# Designing a minibinder against translation initiation factor 2 subunit beta

The target is translation initiation factor 2 subunit beta from Aeropyrum pernix.

Target sequence: MSGSVLDEEAEKLMDYDYLLEKLYKKVPPKSGTSEYRIPEPQIIRIGSQTVIRNFREIAQALKRDPKLVARYLQKELATAASYEEESGQLILNVKVSRKVVNQFLQLFMKTYVRCPTCGSIDTKLLRQERAYMLKCEACGAEQPVKPI

Starting binder: GAERRLREDRRGLLRILRRAAGDSPALSRRFSRAARDVLRRNPDPIAGMRALWRVVAEAMFARLGEGQPIDAHTVRSLDYQLRRLREHEREAAQ

Folding the sequences together gives this model.
Amino acid sequence: MSGSVLDEEAEKLMDYDYLLEKLYKKVPPKSGTSEYRIPEPQIIRIGSQTVIRNFREIAQALKRDPKLVARYLQKELATAASYEEESGQLILNVKVSRKVVNQFLQLFMKTYVRCPTCGSIDTKLLRQERAYMLKCEACGAEQPVKPI
Amino acid sequence: GAERRLREDRRGLLRILRRAAGDSPALSRRFSRAARDVLRRNPDPIAGMRALWRVVAEAMFARLGEGQPIDAHTVRSLDYQLRRLREHEREAAQ
């Protein structure tokens, strides 16, 4: 009578890689958690300016200071940006489409919010001297990101 | 250095545990107690992290056994923490 077969199965159950493979098989690998969604920008064009009326809500969804997100858009669109604290609106001194604004907001999410290791948006952006670090609160990963 | 990274990784495991169990009061209480107990029994930081990793995996299996879903990124986070644990073990062996 050989106990080695049963012992091997017990050792596999104690094997960390085996436990992870069992979890991966039980958890759907696709985006069952729905792609995280940034609120649709509510755009009004006034003359040569673009106003994002719900900018505060967008920044809250990105879990970032509205002034930081505004600075990002100012840089990427090569234009002046003014955030109105009381109204929560962002004024851009350029005519820009909703599609373009969405594209830059998705890039912001990918670059400065989402952890590239685990995909969580539960992250912090930390300034350390002359560099920014993206720290994931879900998995603990840290990596540098380019400054805004 | 190395001690700070180890404490951060252990806090990361605790965050994963809360995500795996936090919407079930019974799971949360059971596995919070289990985590406290294994850390108390394993004062060596690496042994504590190793034991904690297993508690988190057990919490995930318990949640799945109740028919509740787990996000794929939560499993990937546990995967990441295993790589971190092995790095800590490797560094300690040198």

Every structure and binding outcome here comes from computation, not from experiment.

## The binder's third and fourth helices

The first mutant carries Phe61Tyr, in the binder's third helix, where the phenylalanine rests against the target's Leu19, Lys22 and Leu23. It is probably a poorer predicted binder, so the starting design remains the current lead. Tyrosine keeps those contacts and adds a hydrogen bond to the backbone of target Leu19. That bond may not repay the cost of bringing a hydroxyl onto a greasy surface.

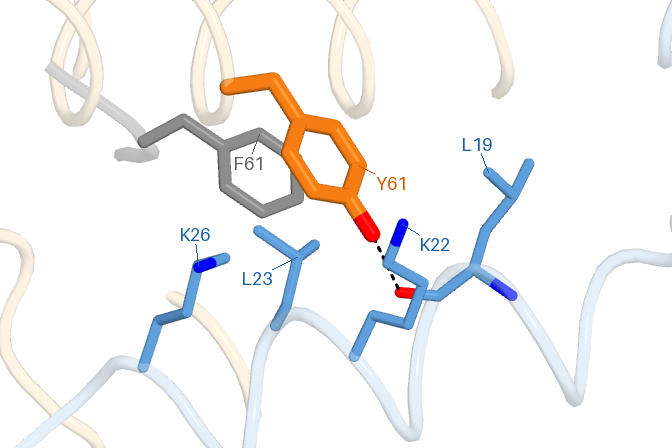
Phe61Tyr, with the old side chain in gray, the new one in orange, and target Leu19, Lys22, Leu23 and Lys26 in blue. Here and below, any dashes link polar atoms that lie close in one sampled model; only those that persist from model to model count as bonds in the text.

Arg50Glu and Arg54Asn replace two third-helix arginines that lie against the target's Tyr16. Together they are predicted to be harmful. The mutant cannot be placed reliably on the target, so its contacts are unknown. Long, positive side chains may suit this spot because they can cover the tyrosine ring while complementing the target's neighboring Asp15 and Asp17.

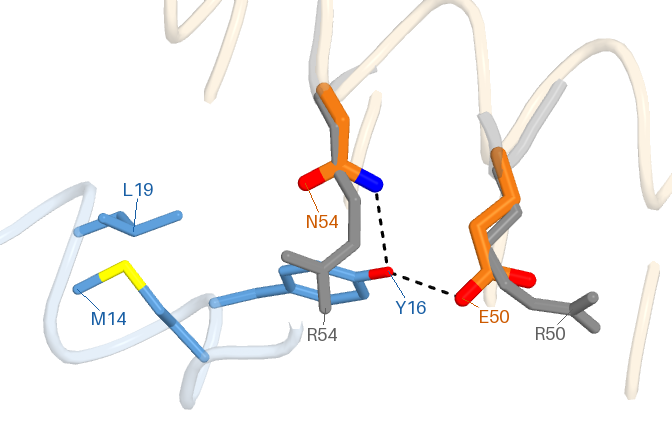
Arg50Glu and Arg54Asn beside target Met14, Tyr16 and Leu19.

Glu8Gln alters a first-helix residue with no lasting target contact, and its companion Ser77Arg alters a fourth-helix residue that grazes the target's Cys118 and Cys139. The result is a poorer predicted binder, and the lead stands. No trustworthy pose emerges. Arginine might be too large to fit beside the cysteines, though the two mutations cannot be judged separately.

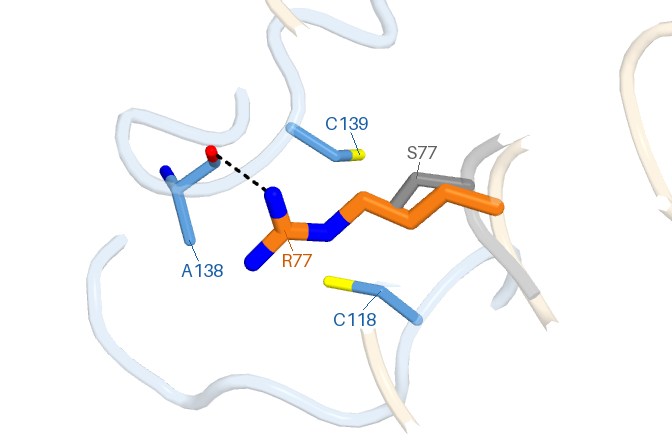
Ser77Arg near target Cys118, Ala138 and Cys139.

## The target's leucine patch and the surrounding loops

The next mutant combines Phe61Leu, facing target Leu19, Lys22 and Leu23, with Ala72Val, where the fourth-helix alanine just reaches the target loop of Val27, Pro28 and Pro29. The pair is predicted to be harmless but brings no gain, and it is not kept. The binder shifts position: its Leu61 lets go of target Leu19, while its Val72 meets target Tyr24, Val27 and Ser31. A loss at one site may cancel a gain at the other.

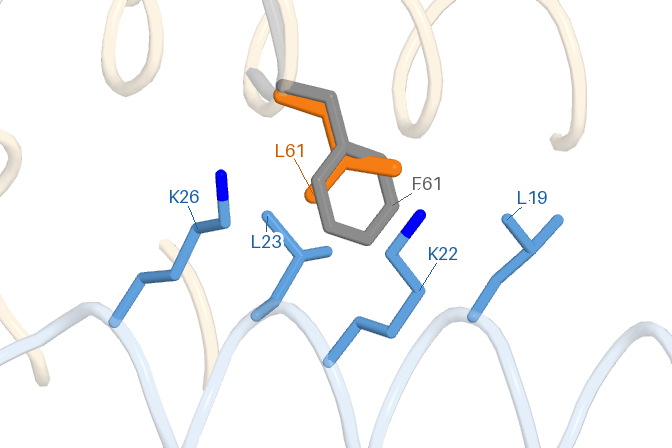
Phe61Leu, with the old binder laid onto the new pose, against target Leu19, Lys22, Leu23 and Lys26.

Ala72Val is then paired with Gly12Phe, at a first-helix glycine that makes no consistent contact. This mutant is a better predicted binder and becomes the current lead. The new phenylalanine lies across the target's Glu137, Ala138, Cys139 and Gly140. The valine fits against target Val27 and Pro29, and its backbone hydrogen-bonds to target Ser31. Both plausibly bury surface that the smaller residues leave open, and the credit belongs to the pair.

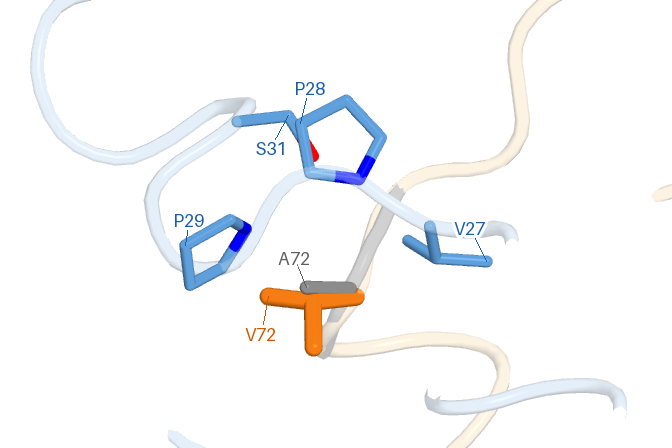
Ala72Val among target Val27, Pro28, Pro29 and Ser31.

On this lead, Phe61Leu comes with His73Val. The phenylalanine now touches target Lys26 as well as its earlier partners, while the fourth-helix histidine sits on target Cys118 and Gly119 and hydrogen-bonds to the cysteine's backbone. The combination is predicted to be harmful. Leucine reaches only target Lys22 and Leu23, valine contacts target Thr33 and Ala138 instead of the histidine's partners, and the binder's Phe12 loses part of its footprint. Thinner packing in several places is a likely cause.

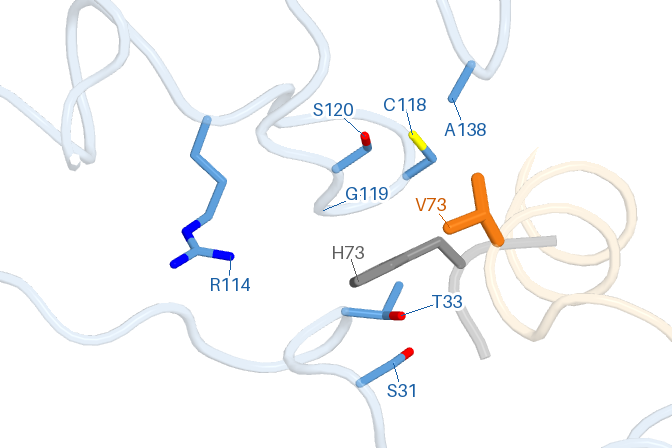
His73Val with target residues including Thr33, Cys118, Gly119 and Ala138.

Ala57Ser and Asp79Glu follow. The third-helix alanine brushes target Leu19 and Leu23, and the fourth-helix aspartate contacts target Leu20 and Tyr24, with a hydrogen bond to the tyrosine. These mutations are predicted to be harmless, leaving the lead unchanged. Glutamate preserves the aspartate's interactions and serine still only skims target Leu19, which may be why little changes overall.

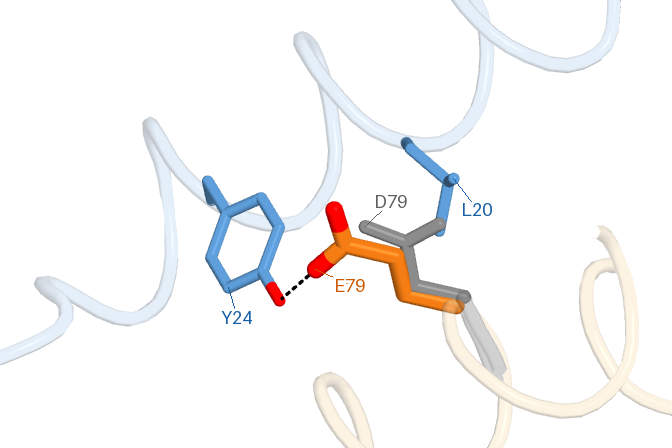
Asp79Glu next to target Leu20 and Tyr24.

Ala57Ile changes the same alanine, this time alongside Ser77Trp, whose serine rests on target Cys139 in the current lead. This is a far poorer predicted binder. There is no dependable pose to inspect, but crowding is a reasonable guess: both side chains grow, and both mutants with a bulky residue at binder position 77 have fared badly.

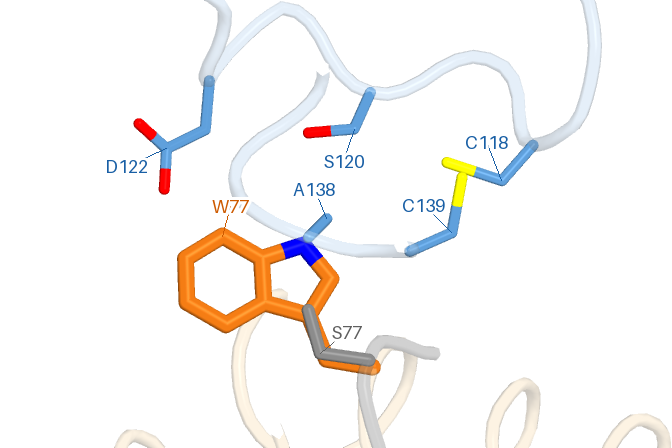
Ser77Trp with target Cys118, Ser120, Asp122, Ala138 and Cys139.

Phe61Arg and Val72Glu replace the ring lying on target Leu19, Lys22, Leu23 and Lys26 and the valine lying on target Val27 and Pro29. The exchange is predicted to be harmful. Of the ring's partners, arginine retains only Leu19. Glutamate keeps target Val27 and forms a salt bridge with target Lys30, but also approaches the target's negatively charged Glu35. The new charge pair seems a poor trade for the lost hydrophobic packing.

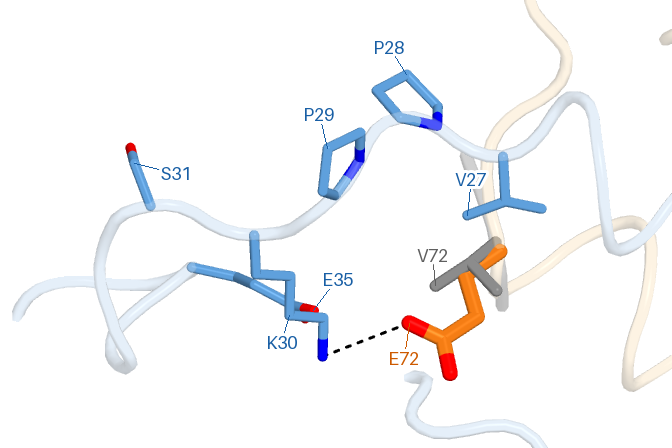
Val72Glu beside the target loop from Val27 to Ser31, along with target Glu35.

In the next mutant, Arg19Asp changes a first-helix arginine that touches target Ala138 and hydrogen-bonds to its backbone. Trp53Leu changes a third-helix tryptophan spanning target Tyr16, Leu19 and Leu20. The pair is predicted to be harmless, though it is not carried forward. Aspartate finds no stable partner, and leucine holds on to target Tyr16 alone. The contacts do not explain why these losses cost so little.

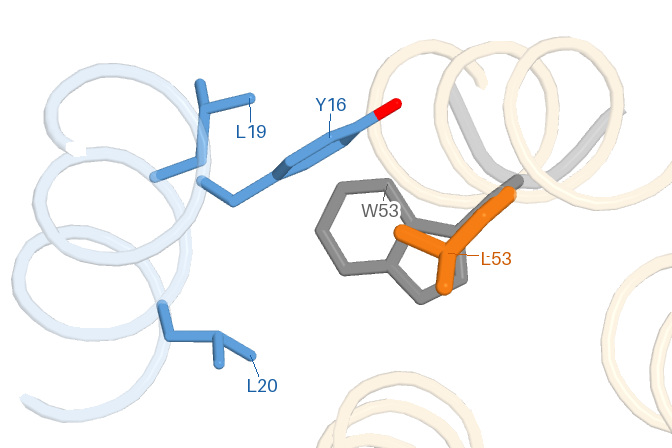
Trp53Leu facing target Tyr16, Leu19 and Leu20.

Phe12Gly and Val72Glu act on the ring that covers target Glu137 through Gly140 and on the valine beside target Val27 and Pro29. They make a poorer predicted binder. Glycine keeps only a faint touch on target Cys139 and Gly140, and glutamate lies against target Val27 and Lys30 without the backbone hydrogen bond to target Ser31. The binder probably has a looser hold on both target loops.

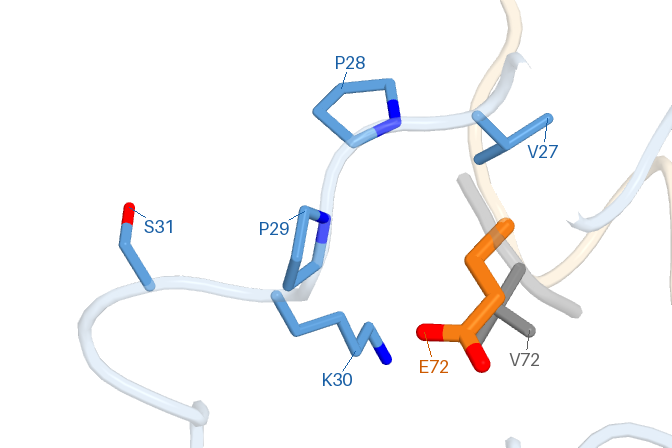
Val72Glu with target Val27, Pro28, Pro29, Lys30 and Ser31.

## Around the target's cysteine loops and Thr33

His73Val appears again, now with Thr74Ile. The histidine contacts target Cys118 and Gly119, including its hydrogen bond to the cysteine's backbone, while the threonine has no regular partner on the target. This mutant is a far better predicted binder, and both mutations enter the current lead.

Valine settles against target Cys118, Gly119 and Ser120. Nearby, the binder's Asp71 and Arg76 gain hydrogen bonds to the backbones of target Thr33 and Cys118, respectively. Isoleucine makes no steady target contact, so any contribution is presumably indirect, perhaps through the seating of the fourth helix. Since His73Val sits differently in the poorer mutant containing Phe61Leu, its fit appears to depend on the rest of the binder, and neither mutation can claim the gain alone.

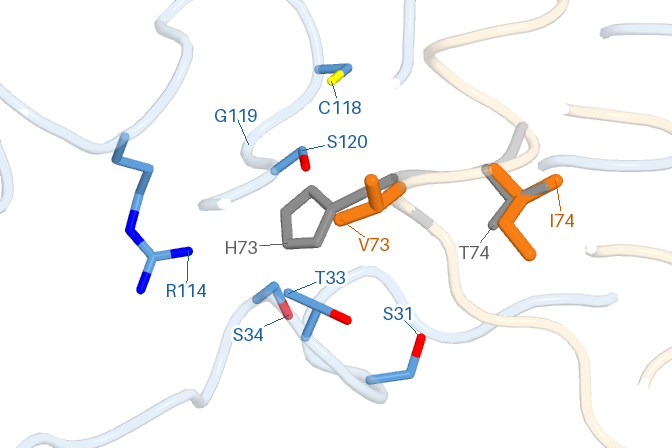
His73Val and Thr74Ile with target residues including Thr33, Cys118, Gly119 and Ser120.

Arg19Lys replaces an arginine that, in this lead, touches target Ala138 and forms a salt bridge with target Asp122. The mutation is predicted to be harmless, and the lead keeps its arginine. Lysine scarcely reaches the aspartate, and the bridge is gone. Together with the earlier Arg19Asp mutant, this suggests that the position contributes little.

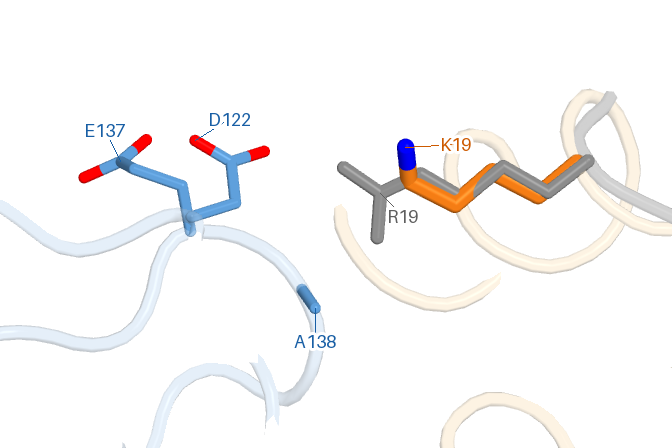
Arg19Lys near target Asp122, Glu137 and Ala138.

Phe12Gly is next combined with Asp71Ala. The phenylalanine still covers target Glu137 through Gly140. The aspartate, in the loop before the binder's fourth helix, touches target Gly32 and hydrogen-bonds to both the backbone and side chain of target Thr33. This pair is predicted to be very harmful. Glycine makes no lasting contact, alanine simply rests on target Ser31, and the binder's Val73 loses target Cys118 and Ser120. Removing an aromatic contact and a polar anchor together likely unsettles the neighboring packing too.

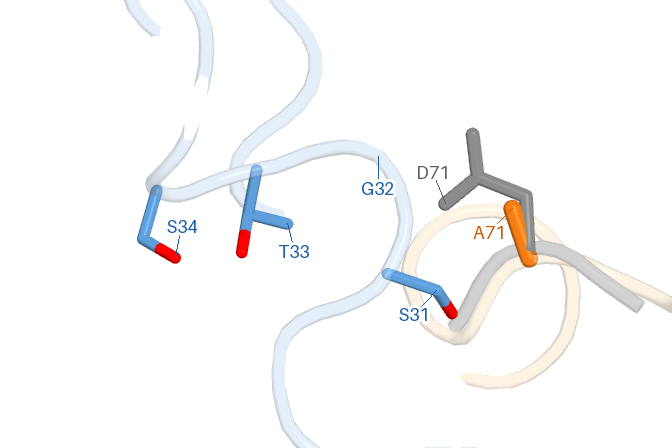
Asp71Ala alongside target Ser31, Gly32, Thr33 and Ser34.

Arg15Lys changes a first-helix arginine that forms a salt bridge with target Glu137 and a hydrogen bond to its backbone. It is predicted to be slightly helpful and joins the current lead. Lysine makes the same interactions, so the contacts offer no clear reason for the small gain.

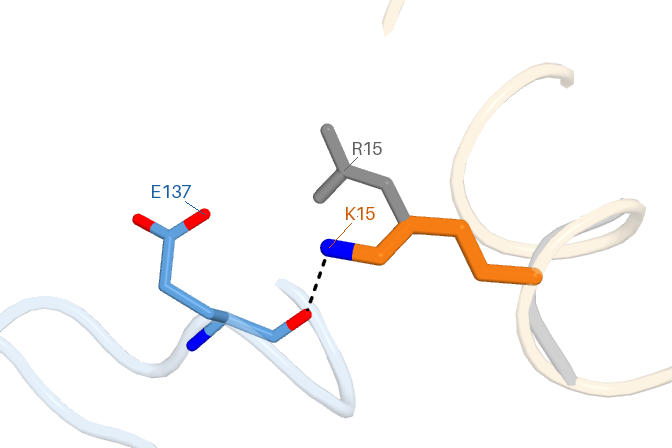
Arg15Lys beside target Glu137.

## The whole interface

The best design overall carries Gly12Phe, Arg15Lys, Ala72Val, His73Val and Thr74Ile. It is a far better predicted binder than the starting design, and its interface is modelled with confidence.

Final binder: GAERRLREDRRFLLKILRRAAGDSPALSRRFSRAARDVLRRNPDPIAGMRALWRVVAEAMFARLGEGQPIDVVIVRSLDYQLRRLREHEREAAQ

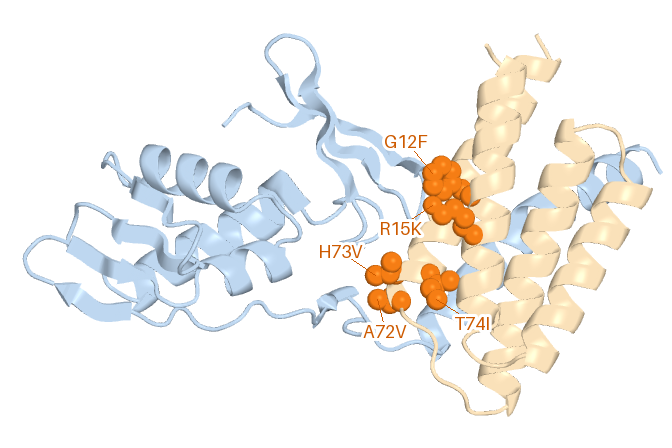
The final complex, with the target in pale blue, the binder in pale orange, and side chains that differ from the start as orange spheres.

The predictions favor a binder that covers the target's helical face of Tyr16, Leu19, Leu20, Leu23 and Tyr24 while also gripping its loops. On that face, keep phenylalanine at binder position 61, since no mutant with tyrosine, leucine or arginine there improves on it. The binder's Met60, Val75, Leu78 and Leu82 add hydrophobic contacts, although their importance is untested. Its Arg50 and Arg54 cover target Tyr16, and either acidic residue at binder position 79 can hydrogen-bond to target Tyr24.

The predicted gains gather around the target's loops. They favor an aromatic ring at binder position 12 over target Glu137 through Gly140, and a positive residue at 15, with lysine slightly ahead. They also favor compact hydrophobic residues at binder positions 72 and 73, accompanied by isoleucine at 74 and a hydrogen-bonding aspartate at 71. Binder positions 19 and 53 appear more forgiving.

The changes to avoid in the binder are bulky residues at 77, charged residues at 61 and 72, glycine at 12, and swapping the arginines at 50 and 54 for shorter acidic or neutral residues. Most of these lessons come from paired mutations, so the predictions support the combinations more firmly than any single substitution.